Changing an antibody against an Alcanivorax DUF2384 protein

The target is a DUF2384 domain-containing protein from an unclassified Alcanivorax, possibly just one domain of it: MAKRTEYTRAQAIALISRQAARILGSQDNATEWLNTPNQALGMAKPIDLLGTGSGATQVRSVLSAIEHGGPV

The starting antibody Fv, with its heavy (H:) and light (L:) chains each numbered sequentially: VH: QVQLQESGPGLVKPSQTLSLTCSFSGFSRKSYIPIVGWIRQPSGKGLEWLAHISVRDVKQYNPSLKSRLTISKDTSKNQVSLKITSVTAADTAVYFCARLNVIRQRYDDWGQGTLVTVSS VL: DIQMTQSTSSLSASVGDRVTITCRASQDVSSYLSWYQQKPGKAVKLLIYYASKLHSGVPSRFSGSGSGTDYTLTISSLQQEDFATYFCLQVLTVQKTFGQGTKLEIK

Here is the predicted structure of the unmutated complex.
């Protein structure tokens, strides 16, 4: 059940990189964000959480909050 | 170096609409500002957040003022605008625009502010 | 909304003094708090973000501390150029809220 909803790490990186670039305005900004320890993620880098479905879900949630100006 | 500059009418009569524009400069050809916000400071009072808008046109408003506020952007001109309808003396303030760094959750860049006085 | 209170509106101190400015939130802001310097005729300047992180180019005499609802800005040895108004900002919520400011006067 859980494995059917999980992306591979490569698939998650590709998807979330595109989402981040749209929200943050450029691929350069997306790359910076993915590689910056994030306070809302317990100082983990977003890119390091993309190996699991739960990690990818957390990263997408933070990214959505950023677009609305909420906590990251 | 990103630079922001507000422009506004200076003086507005009660019941009219106040229109403000924030202009940006100092970008690379691929840069833009992810979130621009409007903040005001009445004389002798604290700062009050009014609204912000994202690159994807996601808008947020101060709930106490939402019915009178409209934020918009013109990407081709590097401008963000705010309108406040039905103004009163309580809307007299210095109005700032500021860039929210959404990666680090801080206001990195502010305009110098523009005074708007609402008076008969 | 989250209310931010700076209980001191104005503070006088001498060059070389250690100065502490406080900011209290009406509820836990989880260190999503920044400090700004405002001088007449100049753009507002970021000093501290995430409660304690020093912004690039800000002198090391500035520091921030605190957690939960209580936060402080400290200037370890006051300089002539530090005459300004200082205010805190919580960024935990979409509706950003500011402290009223503390005006620092050098005597």
């Amino acid at each position: 059940m859980a494995k059917r909803t999980e992306y591979t790490r490569a698939q998650a990186i590709a998807l979330i990189s595109r989402q981040a670039a749209r929200i943050l305005g450029s691929q350069d900004n997306a790359t910076e964000w993915l590689n910056t320890p994030n306070q809302a993620l317990g100082m983990a880098k977003p890119i390091d959480l993309l190996g699991t479905g739960s990690g990818a879900t957390q990263v997408r949630s933070v990214l959505s909050a950023i677009e609305h100006g909420g906590p990251v | 170096q990103v630079q922001l500059q507000e422009s506004g009418p200076g003086l507005v009569k009660p019941s009219q609409t106040l229109s403000l524009t924030c202009s940006f400069s100092g970008f690379s050809r691929k840069s833009y500002i992810p979130i621009v916000g409007w903040i005001r400071q009445p004389s002798g009072k604290g700062l009050e957040w009014l609204a912000h808008i994202s690159v994807r046109d996601v808008k947020q408003y101060n709930p106490s003022l939402k019915s009178r506020l409209t934020i918009s952007k013109d990407t081709s001109k590097n401008q963000v605008s705010l309108k406040i309808t039905s103004v009163t003396a309580a809307d007299t303030a210095v109005y700032f625009c500021a860039r929210l760094n959404v990666i680090r959750q801080r206001y990195d860049d502010w305009g110098q502010g523009t005074l708007v006085t609402v008076s008969s | 909304d989250i209310q931010m209170t700076q209980s001191t509106s104005s503070l006088s101190a001498s060059v070389g003094d250690r100065v502490t400015i406080t900011c209290r939130a009406s509820q836990d802001v989880s260190s999503y708090l920044s400090w700004y310097q405002q001088k007449p005729g100049k753009a507002v300047k970021l000093l501290i973000y995430y409660a304690s992180k020093l912004h690039s180019g800000v002198p090391s005499r500035f520091s921030g501390s605190g957690s939960g609802t209580d936060y402080t800005l400290t200037i370890s040895s006051l300089q002539q150029e530090d005459f300004a108004t200082y205010f805190c900002l919580q960024v935990l919520t979409v509706q950003k809220t500011f402290g009223q400011g503390t005006k620092l006067e050098i005597k």

All structures and binding changes here were computed by a model that assesses predicted interfaces, and none was measured.

The first candidate put phenylalanine in place of H:Tyr32 and arginine in place of L:Ser30. The tyrosine had rested on the target's Leu24 and Gly25, hydrogen-bonding to the Gly25 backbone, while the serine had no steady contact. Predicted affinity rose, and this became the working design. The phenylalanine only brushed Leu24 and Gly25, and the arginine grazed Val72, so the contacts did not explain the gain.

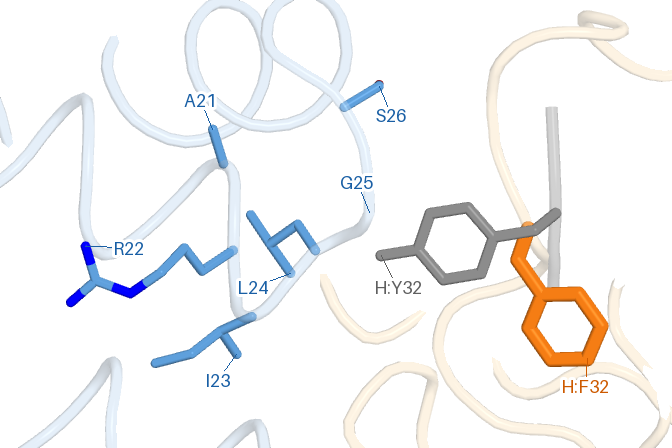
Phenylalanine (orange) in place of H:Tyr32 (gray), with target residues, including Leu24 and Gly25, in blue. Here and below, any dashes link polar atoms that lie close in one sampled model; only those that persist from model to model count as bonds in the text.

The same two lightly touching positions changed again, with histidine in place of H:Phe32 and tryptophan in place of L:Arg30. Computed binding went far down. The model could not place the antibody reliably, and neither change could be singled out.

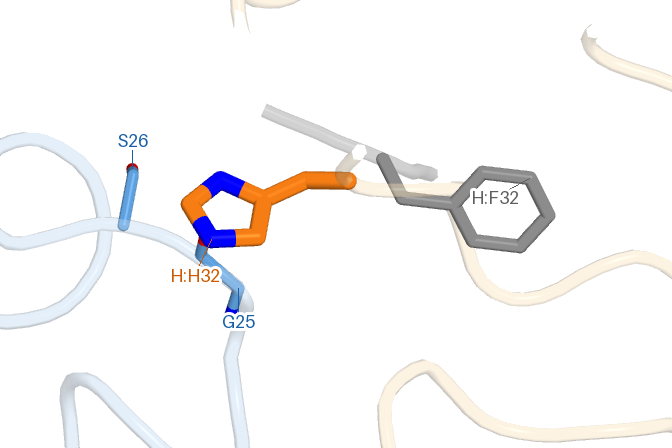
Histidine in place of H:Phe32 near Gly25 and Ser26, laid onto the earlier design's pose.

Next came glutamine in place of H:Arg104, which formed a salt bridge with Glu32 on a target helix. This was predicted to weaken binding greatly, and no dependable pose emerged. Glutamine is polar but uncharged, so losing the charge pair was the likely cause.

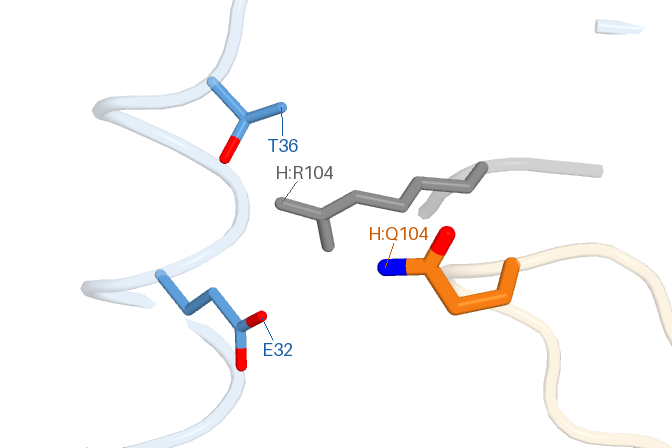
Glutamine in place of H:Arg104, near Glu32 and Thr36.

The fourth candidate had leucine in place of that salt-bridging H:Arg104, plus isoleucine in place of L:Leu92, which skimmed the loop from Gly70 to Val72. Predicted affinity fell steeply, and the pose was again uncertain. The isoleucine may have contributed, but both results fitted a need for positive charge opposite Glu32.

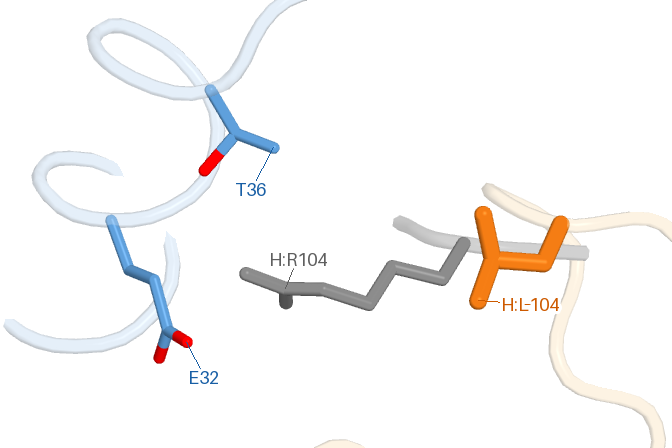
Leucine in place of H:Arg104, near Glu32 and Thr36.

Lysine then went in place of L:Tyr50, whose ring lay against Gln39 in a target loop. Predicted affinity was lower. The lysine made no lasting contact, and among other shifts, L:Tyr32 lost a hydrogen bond to the Ala40 backbone. A flat ring probably suited this surface better than a flexible, charged chain.

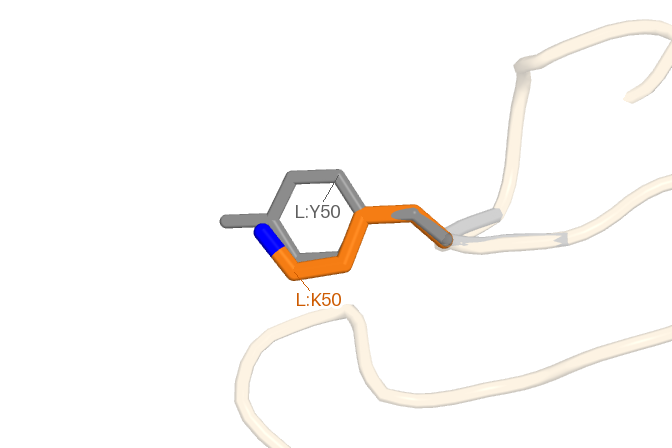
Lysine in place of L:Tyr50, with the old binder laid onto the new pose and no target residue close enough to draw.

The sixth candidate combined threonine in place of H:Val55 with arginine in place of L:Lys96. The valine had lightly touched Arg22, Ile23 and Gly25, and the lysine had hydrogen-bonded to the Gly69 backbone. Computed binding dropped sharply, leaving no trustworthy structure to interpret. The working design still carried only the first two changes.

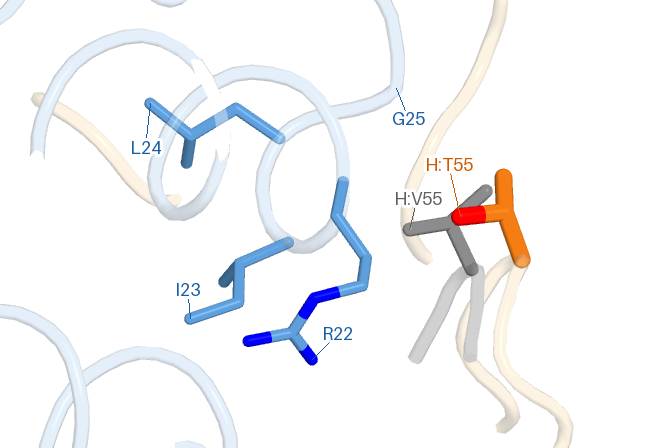
Threonine in place of H:Val55, near Arg22, Ile23 and Gly25.

Tryptophan was tried in place of H:Gln105, which sat against Pro71. Predicted affinity was much higher, and the change joined the working design. The new ring kept Pro71 and also covered Ile66, Gly69 and Gly70. Glycines leave their backbone exposed, so a broad aromatic face could probably lie close there, between the nonpolar isoleucine and proline.

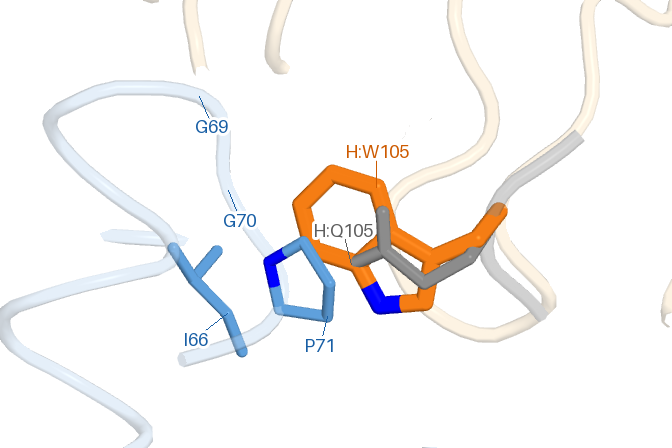
Tryptophan in place of H:Gln105, near Ile66, Gly69, Gly70 and Pro71.

The eighth candidate paired valine in place of H:Ile33, which had no stable target contact, with arginine in place of L:Lys96, the partner of the Gly69 backbone. Computed binding stayed about level, and neither change was kept. The valine also made no steady contact, while the arginine preserved the hydrogen bond.

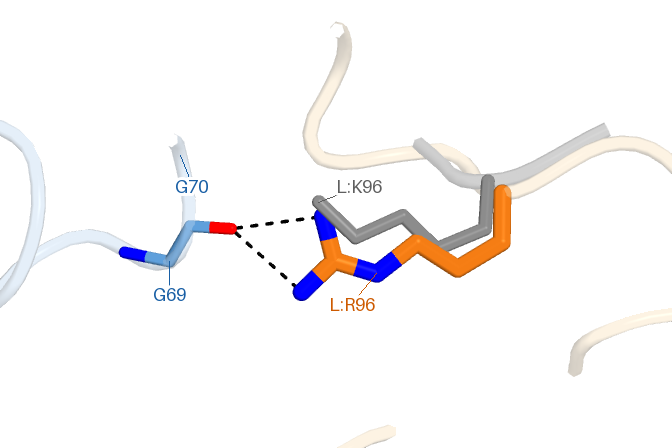
Arginine in place of L:Lys96, near Gly69 and Gly70.

Arginine in place of L:Lys96 was then tested alone, again opposite Gly69. Predicted affinity was essentially unchanged, so the working design kept its lysine. The bond to Gly69 persisted, L:Val94 gained contact with that glycine, and H:Gln60 took over a bond to the His68 backbone from H:His52. Either basic residue apparently served as the donor. That cast suspicion on H:Thr55 in the sixth candidate, although that design had lacked H:Trp105.

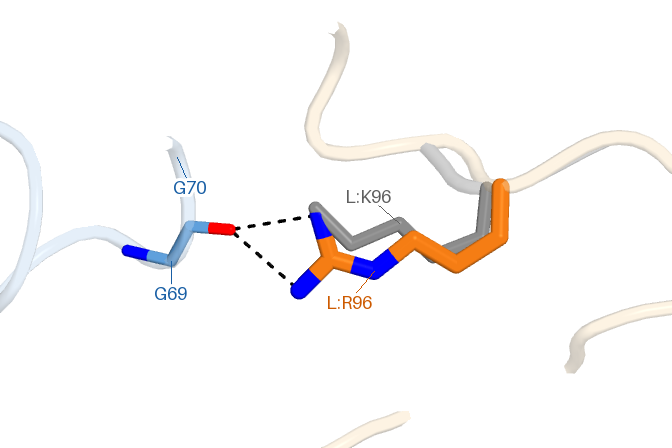
Arginine in place of L:Lys96 as a single change, beside Gly69 and Gly70.

The tenth candidate had threonine in place of H:Arg56, together with arginine in place of the Gly69-bonded L:Lys96. H:Arg56 had formed a salt bridge with Glu67 but also pressed against the like-charged Arg22. Computed binding went up, and both changes entered the working design. The threonine touched both target residues and hydrogen-bonded to Glu67. Nearby, H:Ile33 settled against Leu24 and Asn29, and H:Val55 against Ile23. Since L:Arg96 alone had made little difference, the threonine probably drove the gain, removing repulsion while keeping a polar link.

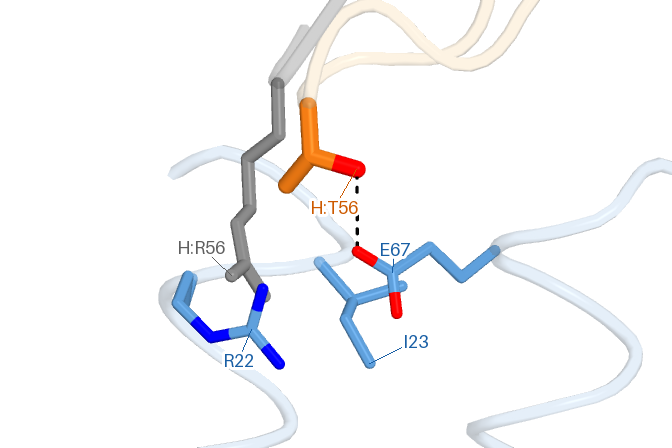
Threonine in place of H:Arg56, near Arg22, Ile23 and Glu67.

Lysine in place of H:His52 came next, along with leucine in place of H:Val55. The histidine had leaned on Gly69, and the valine on Ile23 and Gly25. The pair was predicted to weaken binding substantially. The lysine only grazed Glu67 and Gly69, the leucine moved to Leu24, and L:Tyr50 lost contact with Met43. Either longer side chain might have disturbed a close fit.

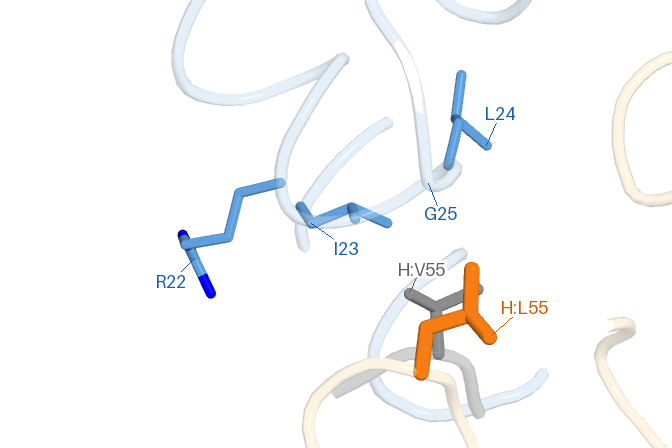
Leucine in place of H:Val55, near Ile23, Leu24 and Gly25.

The twelfth candidate put glutamate in place of H:Trp105, which spanned Ile66 and Gly69 through Pro71, and serine in place of L:Arg30, which brushed Val72. Predicted affinity plunged, and the model found no convincing pose. The effects were not separated, but trading the broad ring for a charge on that largely nonpolar patch seemed the likelier cause.

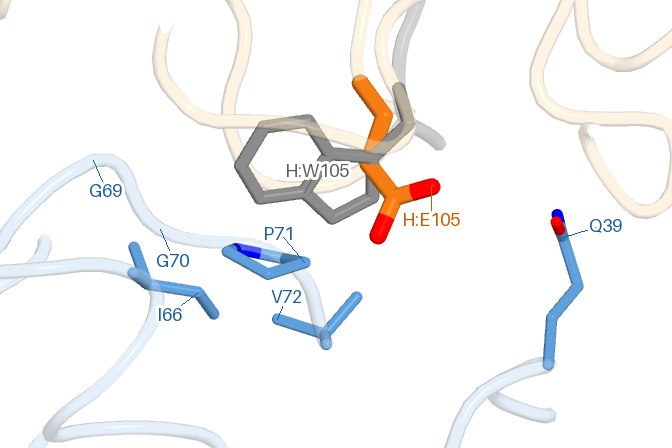
Glutamate in place of H:Trp105, near Ile66, Gly69, Gly70 and Pro71.

Another candidate had asparagine in place of H:Arg29 and lysine in place of L:Tyr32. The arginine had no regular contact, whereas the tyrosine touched Gln39 and Pro71 and hydrogen-bonded to the Ala40 backbone. Computed binding went down a long way. The asparagine stayed clear of the target, and the lysine just reached Gln39 and Val72. Losing a ring that bridged two target loops probably mattered most, though the changes were made together.

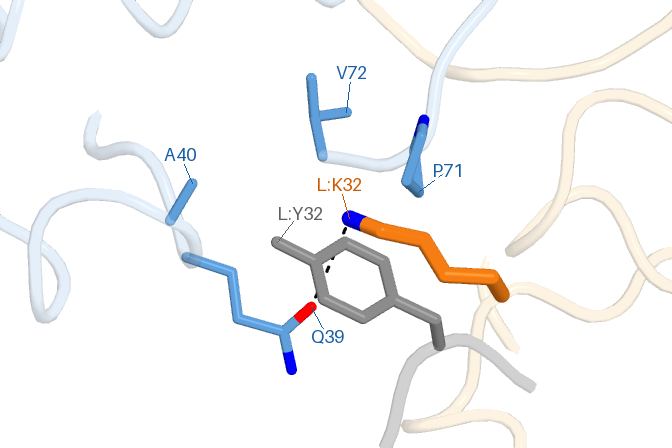
Lysine in place of L:Tyr32, near Gln39, Ala40, Pro71 and Val72.

Phenylalanine in place of L:Tyr32 removed only the hydroxyl from the residue touching Gln39, Ala40 and Pro71. Predicted affinity fell. The ring still met Gln39 and Pro71, but the bond to Ala40 was gone, suggesting that the hydroxyl added something packing could not supply. H:Ile33 also lost its contacts with Leu24 and Asn29.

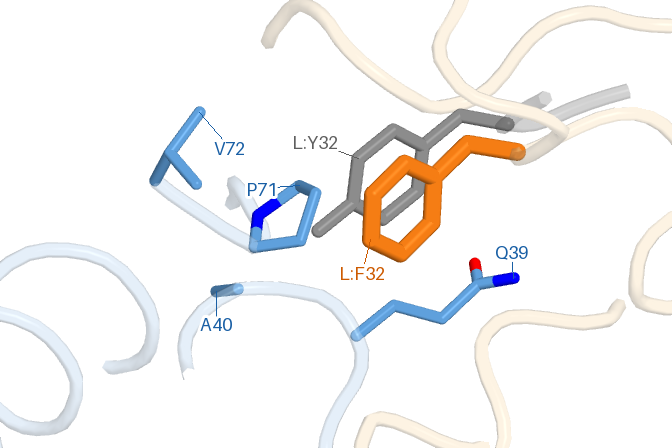
Phenylalanine in place of L:Tyr32, near Gln39, Ala40 and Pro71.

The fifteenth candidate carried arginine in place of H:Ile103, which nestled against Glu32, Trp33 and Thr36. Predicted affinity was far lower. The arginine formed a salt bridge with Glu32 but gave up Trp33 and Thr36, and H:Ile33 and H:His52 lost packing too. With H:Arg104 already pairing with Glu32 in the working design, another charge was probably a poor trade for nonpolar contact.

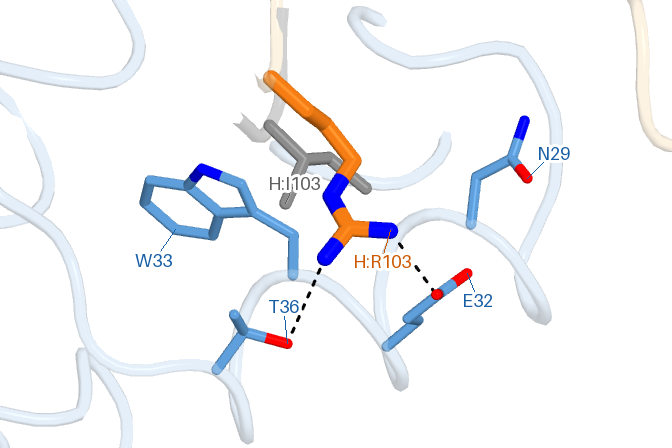
Arginine in place of H:Ile103, near Glu32, Trp33 and Thr36.

Glutamate was tried in place of L:Val91, which made only glancing contact with Pro71. Computed binding declined steeply. The glutamate found no steady partner, H:Val102 came away from Ile66, and H:Ile33 left Leu24 and Asn29. The valine may have mattered more for supporting the antibody's loops than for touching the target.

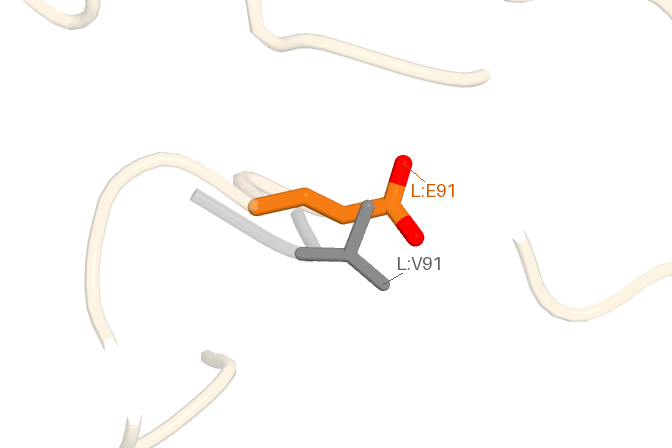
Glutamate in place of L:Val91, with no target residue close enough to draw.

Proline also went in place of L:Val91, at the edge of Pro71. This was predicted to weaken binding severely. The proline skimmed Val72, while the distant H:Ile33 and H:Val55 lost contacts. Proline is uncharged but constrains the backbone, so a disturbed loop shape could account for both results at this position.

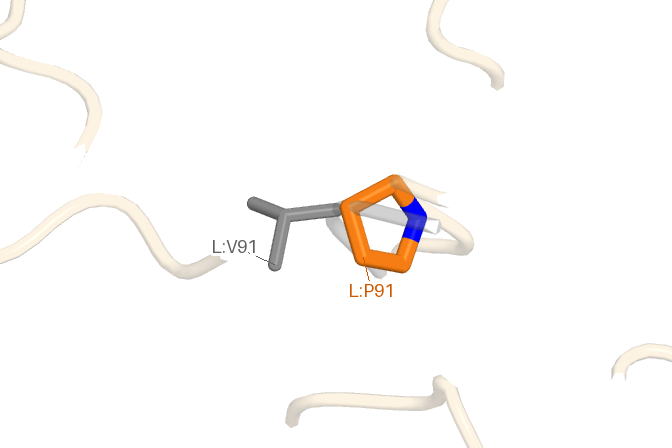
Proline in place of L:Val91, with no target residue near enough to show.

The best design overall was the tenth candidate, carrying H:Phe32, H:Thr56, H:Trp105, L:Arg30 and L:Arg96. Its predicted affinity was far above that of the starting antibody, and its interface was modelled with confidence.

Its sequence: VH: QVQLQESGPGLVKPSQTLSLTCSFSGFSRKSFIPIVGWIRQPSGKGLEWLAHISVTDVKQYNPSLKSRLTISKDTSKNQVSLKITSVTAADTAVYFCARLNVIRWRYDDWGQGTLVTVSS VL: DIQMTQSTSSLSASVGDRVTITCRASQDVRSYLSWYQQKPGKAVKLLIYYASKLHSGVPSRFSGSGSGTDYTLTISSLQQEDFATYFCLQVLTVQRTFGQGTKLEIK

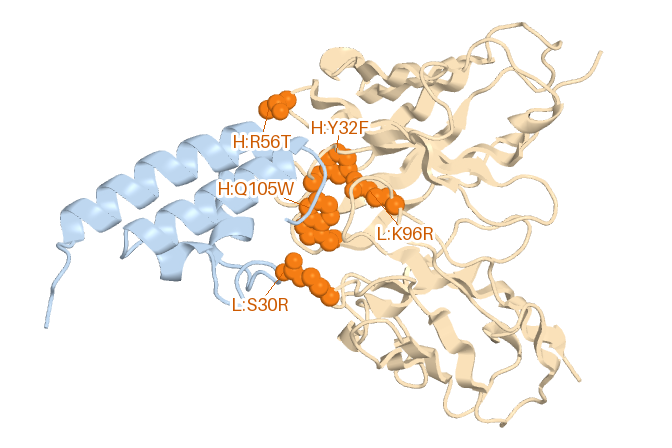
The final complex, with the target pale blue, the binder pale orange and the side chains that differ from the start as orange spheres.

Against this target, the predictions favored a broad aromatic side chain at H:105, covering Ile66 and the loop from Gly69 to Pro71, with lysine or arginine at L:96 bonding to the Gly69 backbone. At Glu32 they favored a division of labor: positive charge at H:104, and a nonpolar residue at H:103 that also reached Trp33 and Thr36. Between Arg22 and Glu67, a small, neutral hydrogen-bonding residue at H:56 appeared preferable to arginine. The loop around Gln39 suited tyrosines at L:32 and L:50, with the L:32 hydroxyl bonding to Ala40.

The predictions argued against removing the H:104 charge, putting charged residues in place of the packing side chains at H:103 and L:50, or replacing L:Val91 with glutamate or proline. Less certainly, because their changes came in pairs, they also favored keeping H:His52 against Gly69 and a compact, nonpolar H:Val55 beside Ile23.